Engineer: The target is ribosomal protein S11 from Mycosphaerellaceae: MTSPGEREKPYRLHVYATKHNTHLTFSKMVDVLLSLSAGNIGFRKAGRGSYDAAYQLGAFALKQMQEKGMLRDLHSLQVVMRGYGAGREAMTKIILGSEGRFIRNKITSVVDATRLKQGGPRSKKPRRLG

The starting antibody Fv, numbered sequentially along each chain, is: VH: EVQLVESGGGLVQPGGSLRLSCAASGFPVRNVFIHWVRQAPGKGLEWVGWILSNLGKTDYADSVKGRFTISADTSKNTAYLQMNSLRAEDTAVYYCARGPQALDYWGQGTLVTVSS VL: DIQMTQSPSSLSASVGDRVTITCRASQDISDVLAWYQQKPGKAPKLLIYSADTLKSGVPSRFSGSGSGTDFTLTISSLQPEDFATYYCQQGLLYPYTFGQGTKVEIK

Predicted structure:
Amino acid sequence: MTSPGEREKPYRLHVYATKHNTHLTFSKMVDVLLSLSAGNIGFRKAGRGSYDAAYQLGAFALKQMQEKGMLRDLHSLQVVMRGYGAGREAMTKIILGSEGRFIRNKITSVVDATRLKQGGPRSKKPRRLG
Amino acid sequence: EVQLVESGGGLVQPGGSLRLSCAASGFPVRNVFIHWVRQAPGKGLEWVGWILSNLGKTDYADSVKGRFTISADTSKNTAYLQMNSLRAEDTAVYYCARGPQALDYWGQGTLVTVSS
Amino acid sequence: DIQMTQSPSSLSASVGDRVTITCRASQDISDVLAWYQQKPGKAPKLLIYSADTLKSGVPSRFSGSGSGTDFTLTISSLQPEDFATYYCQQGLLYPYTFGQGTKVEIK
């Protein structure tokens, strides 16, 4: 017996928050619908990893998703948080605040992937945040 | 299968304290909103608050803010409602519910009676 | 806070009747509306979420409609097990709020 959204193929909002940048990826299954970073929306200074940059990025991304009709068929959303940069808290505020009100009730899970192994080479490149 | 079980209800005097437990199975508590909802005898449903452990966030209804605290022990897959400074109007059946979307699974409830 | 007002507060109906319950939000909540059924001594049970989407396992005689501020729960042919209290709930903004309930009684 399944709850709403457990049998549907989920949309994913991936938040990759490093101390130097925040990157947001919104996807339907394997198809990337939106991929943005603080640099992509005009932050070029040392502030790309800042809370303010991430907050403006998150607000911009949600507005784009709404305006471009990306939320039309959204019934199940998994939020994936990776890393402990300022973007993690900024996106948390966005999701739980007024900007996130149209996606919040669609969230089926919030997963922390900061320490998950991604299957890359282990000896040459340690995991950035975990 | 998804299940939530509340426990810890009972009779308590005004000004007293009580801690309710919400033991979950079939899903990791840390991944979802766990809500507390109460229902006074013969009355409707009132949202109390929620926790989302993976984001370290909680929220509360104004009627309980400052008196109630929601927490979770993710190793035990259990959420808690700590109720302090209890008042007669806190008398209710307390439910925990899972709610990343609408509240799709509820426990059976535990009765809290605040009376002298 | 968003107030949710249900109508009627109670109704009496016979098995086989079409029953309609309405819910009005004090402000636009888009489609972020759920319906619950509660029988005496039991926890509420989710019927419908996102205004019109039936939860898995809920009989197809239940349907929901509406968007914005006005929402409707319909039971197309009332069955004996449908006598219960029904609540709507908005999930757009905190605090989440419920309607006052509609009691459906057997005539």

Analyst: All structures and binding outcomes here are computational predictions, and none has been measured.

Engineer: The first trial combines VH G99N with VL K55Q and L93D. What happens?

Analyst: Predicted binding is about unchanged, so the parent sequence stays. VL D93 trades leucine's packing against target R101 for a salt bridge with R104. VH N99 only grazes target I107, and VL position 55 has no stable contact either way. Elsewhere, VH Q101 loses its packing on target N105, as does VL Y49 on target P4.

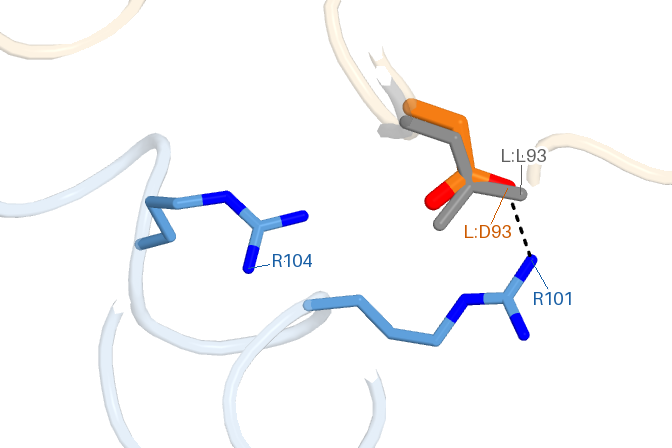
VL L93D is shown near target R101 and R104, with the old side chain gray, the new one orange and target residues blue. Only one of the repeated predictions is pictured each time, with dashes for its possible hydrogen bonds; some don't hold up in repeat predictions, and the text doesn't count them.

Engineer: What about VH N54L with the same VL K55Q and L93D?

Analyst: That gives a predicted gain, and all three mutations enter the parent sequence. VH position 54 gives up hydrogen bonds to target R88 and V110, while its packing extends from V110 to V111 and D112. VL D93 now pairs with target R101, VL Q55 brushes target T2 and P4, and VH N31 adds a hydrogen bond to the target's V110 backbone. Leucine may suit that strand better, though no mutation is isolated here.

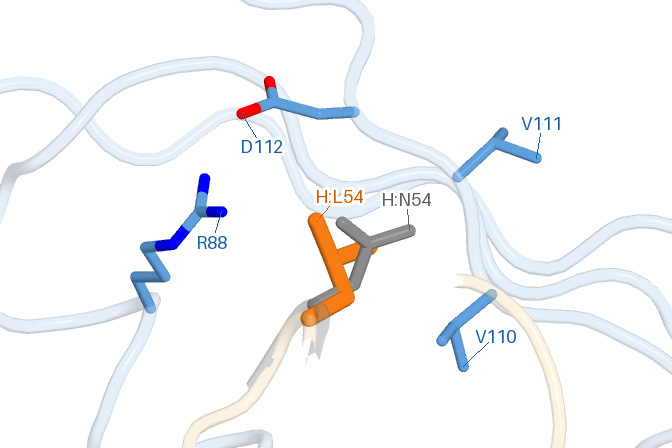
VH N54L is shown with target R88, V110, V111 and D112.

Engineer: How do VH L52T, VL S30N and VL G91P fare together?

Analyst: They bring a large predicted loss and are dropped. VH L52 rests against target V110, whereas the smaller threonine just reaches L96. VL N30 sits more closely on target F102, and VL position 91 stays marginal at target N105. VH N31 loses its added hydrogen bond, and packing rearranges elsewhere. Uncovering target V110 could be costly, but so could constraining CDR-L3 with proline.

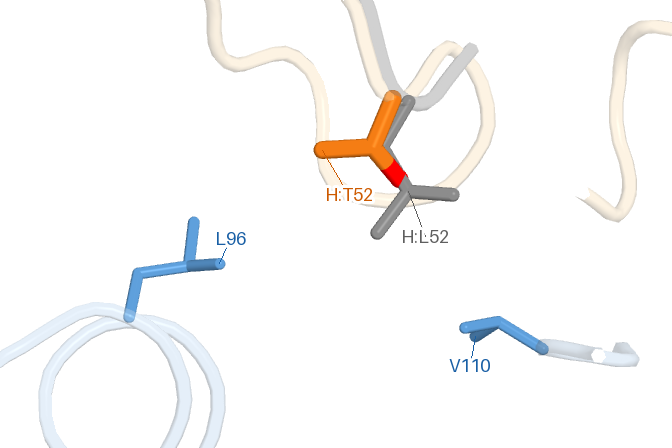
VH L52T is shown with target L96 and V110.

Engineer: And VH L55Y alone?

Analyst: The predicted loss is large, so leucine stays. Tyrosine meets the same target residues, M81, T92 and V110, but the binding pose moves and VL Y49 comes off target P4. The ring is probably too bulky for this spot between the target's helix and strands.

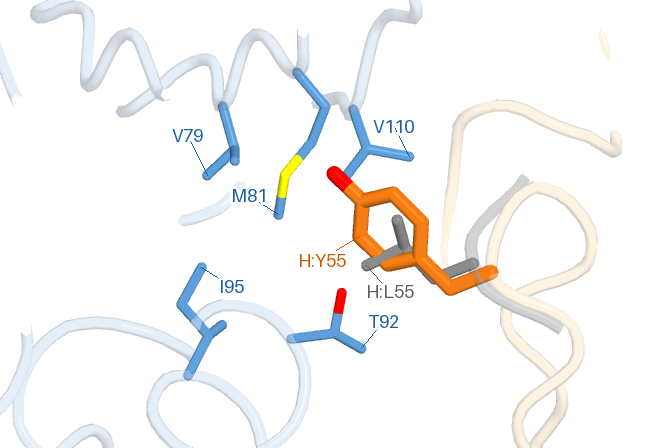
VH L55Y is shown with target V79, M81, T92, I95 and V110.

Engineer: What does VH L103D do in CDR-H3?

Analyst: It yields a predicted gain and joins the parent sequence. Neither side chain holds a lasting contact with the target, and VL Y49 loses its packing on target P4. The contacts do not explain this improvement.

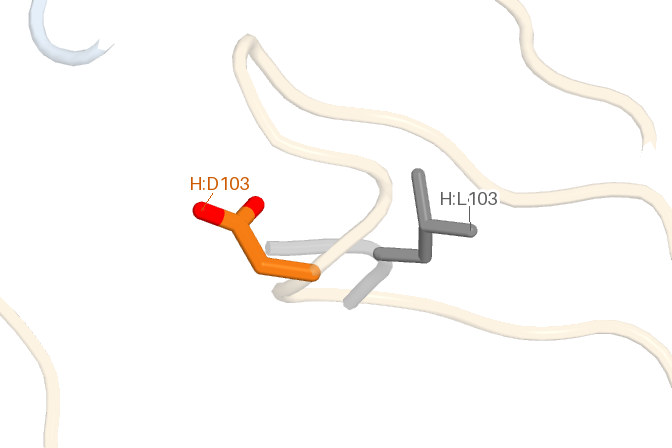
VH L103D is shown with no target residue close enough to draw.

Engineer: Suppose VH P28I comes with VL S50D and Y96A?

Analyst: Predicted binding holds level, and none is kept. VL S50 only skims target H75 and K106, while aspartate hydrogen-bonds to the former and forms a salt bridge with the latter. However, VL position 96 loses its faint contact with target R104, and VL Y94 loses its hydrogen bond to that arginine. These effects may cancel. VH position 28 remains off the interface.

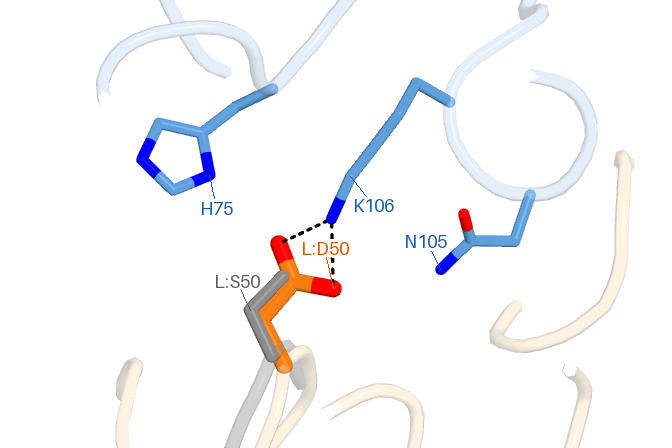
VL S50D is shown with target H75, N105 and K106.

Engineer: What about VH P28N by itself?

Analyst: There is no real predicted change, so proline stays. Neither residue engages the target steadily, which suggests that this CDR-H1 position matters little to the interface.

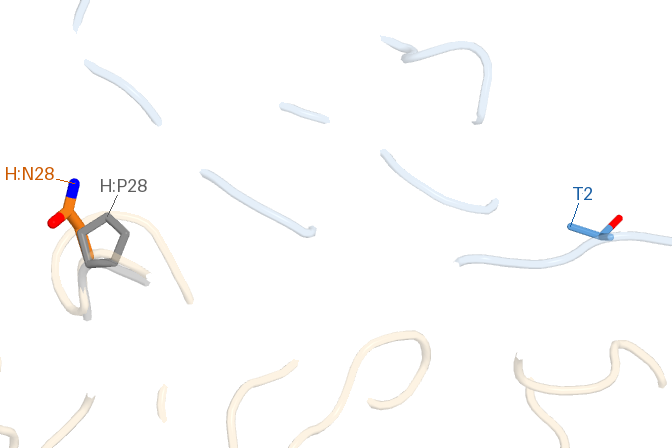
VH P28N is shown with target T2.

Engineer: And VH G99N, this time alone?

Analyst: It is a predicted gain and is carried forward. Where glycine has no stable contact, asparagine lies against target T108 and hydrogen-bonds to its backbone. VH Q101 gains a hydrogen bond to target N105 and VH A102 settles against target K106, although VH P100 and VL V32 lose packing. Asparagine plausibly anchors CDR-H3 to this target loop. In the first trial it only grazes target I107, so its contribution seems to depend on the surrounding sequence.

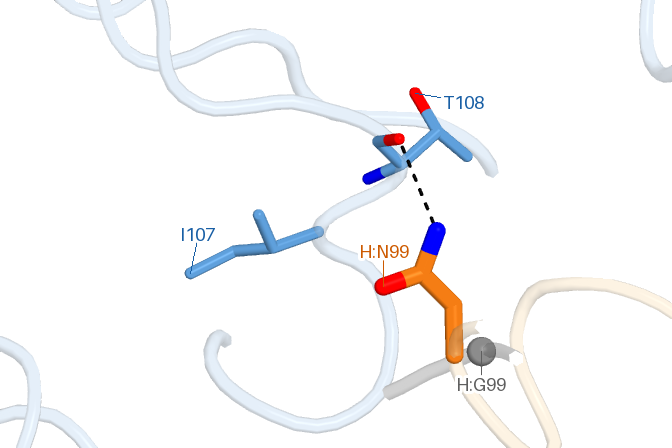
VH G99N is shown with target I107 and T108.

Engineer: How does VH L52Y compare with that parent sequence?

Analyst: It causes a large predicted loss and is discarded. Leucine sits against target V110, but with tyrosine the complex cannot be modelled reliably, so there are no new contacts to interpret. Crowding by the larger ring is one possibility.

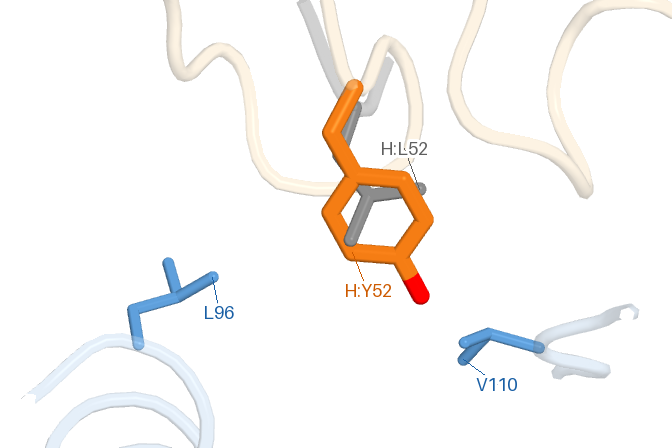
VH L52Y is shown with target L96 and V110.

Engineer: What follows from VH L52I and L55K plus VL S56Y?

Analyst: A large predicted loss, leaving the parent sequence as it is. VH K55 forms a salt bridge with target E89 but abandons leucine's packing on M81, T92 and V110. VH L54 also slips off target V111 and D112, and VH N31 loses a hydrogen bond to target V110. VH I52 keeps target V110 and adds L96, while VL position 56 moves from target G5 to T2, S3 and P4. A charge at the largely nonpolar patch is a plausible cause, though the mutations are not separated.

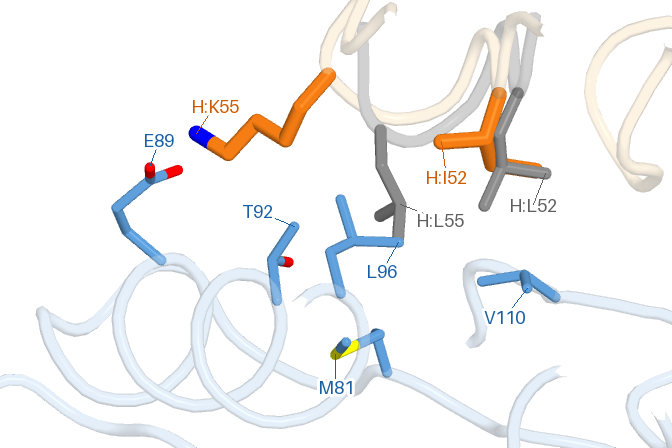
VH L55K and L52I are shown with target M81, E89, T92, L96 and V110.

Engineer: What is the effect of VH F33Y in CDR-H1?

Analyst: The result is a predicted loss, so phenylalanine remains. Tyrosine preserves packing on target L96 and I107 and also reaches R104, hydrogen-bonding to its backbone. Other contacts appear, but VH W50 leaves target L96 and VH A102 leaves target K106. The new bond may not repay the cost of burying a hydroxyl and disturbing its neighbors.

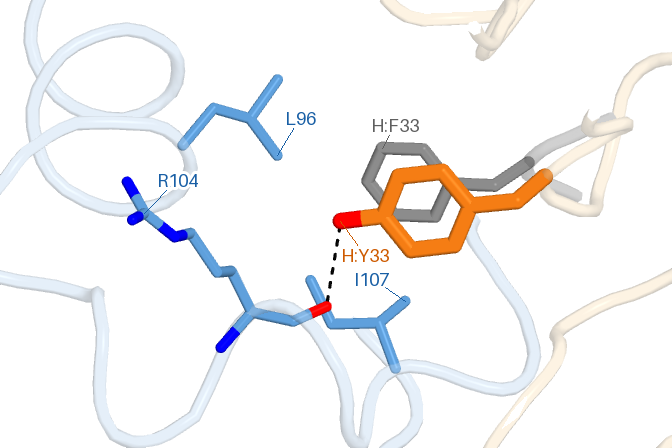
VH F33Y is shown with target L96, R104 and I107.

Engineer: And the framework mutation VL Y49F?

Analyst: It is predicted to be neutral and is not adopted. The ring stays on target H75 but loses R7, while VL V32 picks up target F102. The hydroxyl appears dispensable.

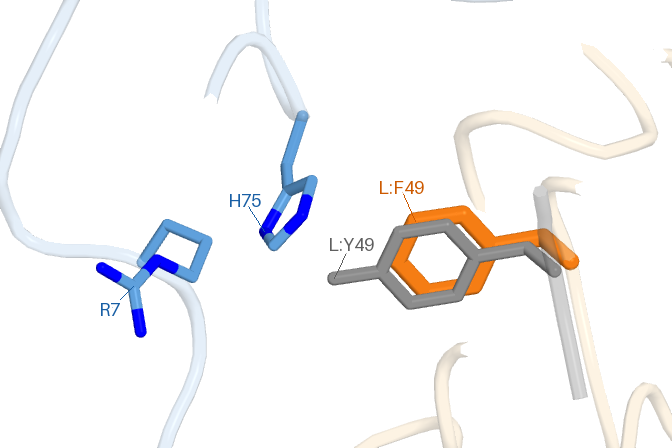
VL Y49F is shown with target R7 and H75.

Engineer: How about VH L54I and L55A with VL Y96M?

Analyst: Predicted binding is much the same, and the parent sequence stands. VH I54 covers target V110, V111 and D112 as leucine does. VH A55 retains only a light touch on target T92, and VL M96 lacks tyrosine's hydrogen bond to target R104. The contacts do not explain why so little changes, but in this combination VH position 55 tolerates a smaller side chain.

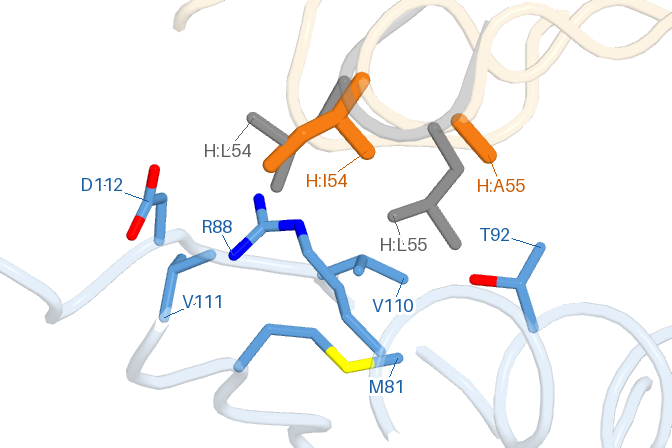
VH L54I and L55A are shown with target M81, R88, T92, V110, V111 and D112.

Engineer: What does VH Q101D give?

Analyst: A predicted loss, so glutamine is retained. Both residues hydrogen-bond to target N105 and, through their backbone, to target R7, and aspartate even adds packing on N105. The contacts offer no clear cause, although partly burying a charge could carry a penalty.

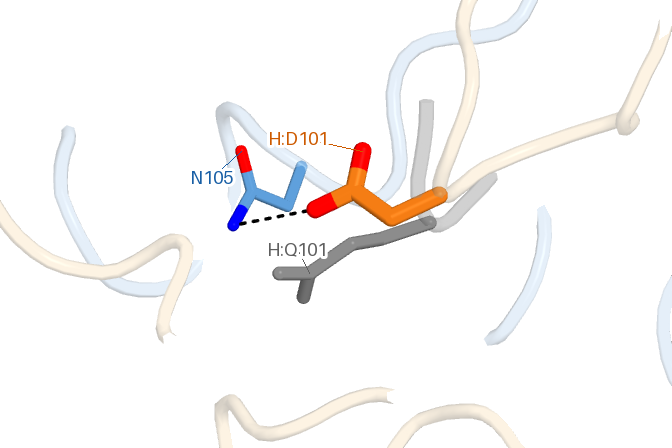
VH Q101D is shown with target N105.

Engineer: And VH Y105K, at the end of CDR-H3?

Analyst: The prediction hardly moves, and tyrosine stays. It only brushes target S3, P4 and E6, while lysine finds no lasting partner. This edge of the interface probably contributes little.

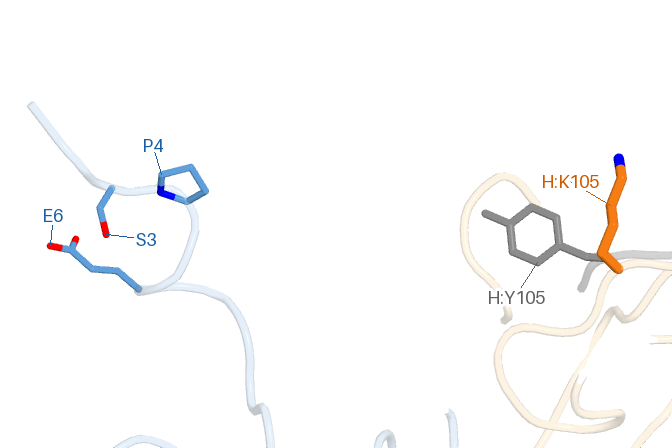
VH Y105K is shown with target S3, P4 and E6.

Engineer: What happens with VH L52I alone?

Analyst: Predicted binding is essentially unchanged, so leucine is kept. Isoleucine, similarly sized and nonpolar, rests on target V110 just as leucine does. This suggests that the earlier loss with this mutation involves its companions, VH L55K or VL S56Y.

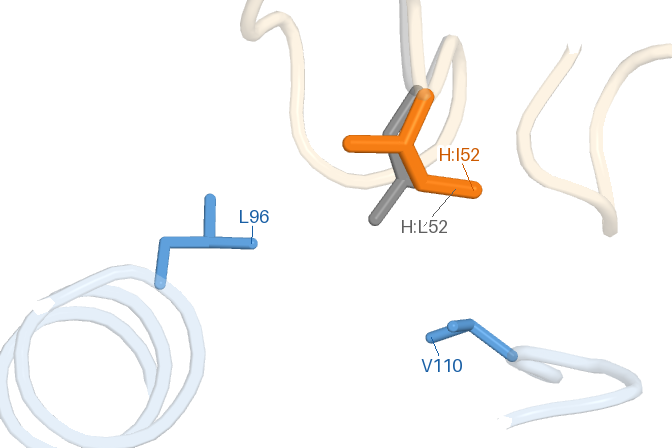
VH L52I is shown with target L96 and V110.

Engineer: Which design comes out best overall?

Analyst: The one carrying VH N54L, G99N and L103D with VL K55Q and L93D. It shows a large predicted gain over the start and a confidently modelled interface: VH: EVQLVESGGGLVQPGGSLRLSCAASGFPVRNVFIHWVRQAPGKGLEWVGWILSLLGKTDYADSVKGRFTISADTSKNTAYLQMNSLRAEDTAVYYCARNPQADDYWGQGTLVTVSS VL: DIQMTQSPSSLSASVGDRVTITCRASQDISDVLAWYQQKPGKAPKLLIYSADTLQSGVPSRFSGSGSGTDFTLTISSLQPEDFATYYCQQGLDYPYTFGQGTKVEIK

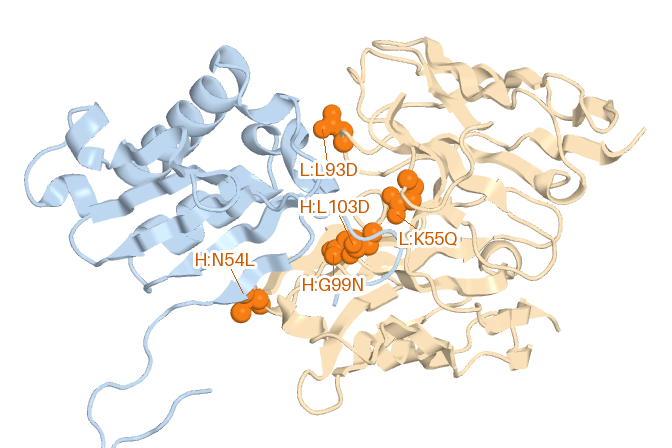
The whole final complex is shown with the target pale blue, the binder pale orange and side chains that differ from the start as orange spheres.

Engineer: So what does this target want from a binder?

Analyst: The predictions favor medium-sized aliphatic side chains at VH 52, 54 and 55 around target V110, with VH N31 bonding to that strand's backbone. On the neighboring helix, the aromatic VH F33 and W50 cover target L96, and VH K57 pairs with target E89.

In CDR-H3, they favor neutral amides at VH 99 and 101, bonding to target T108 and N105, and aspartate at VH 103 for reasons the contacts leave open. In the best model, VL L92 packs against target R101 and F102, VL D93 pairs with target R101, and VL Q55 bonds to target G5 and R7. VL Y94 and Y96 bond to target R104, though VL Y96 appears replaceable.

The predictions disfavor tyrosine at VH 33, 52 or 55 and aspartate at VH 101. Combinations that put threonine at VH 52 or lysine at VH 55 also fare poorly. Preserving the nonpolar fit around target V110 and L96 appears to matter more than adding a hydrogen bond or salt bridge there.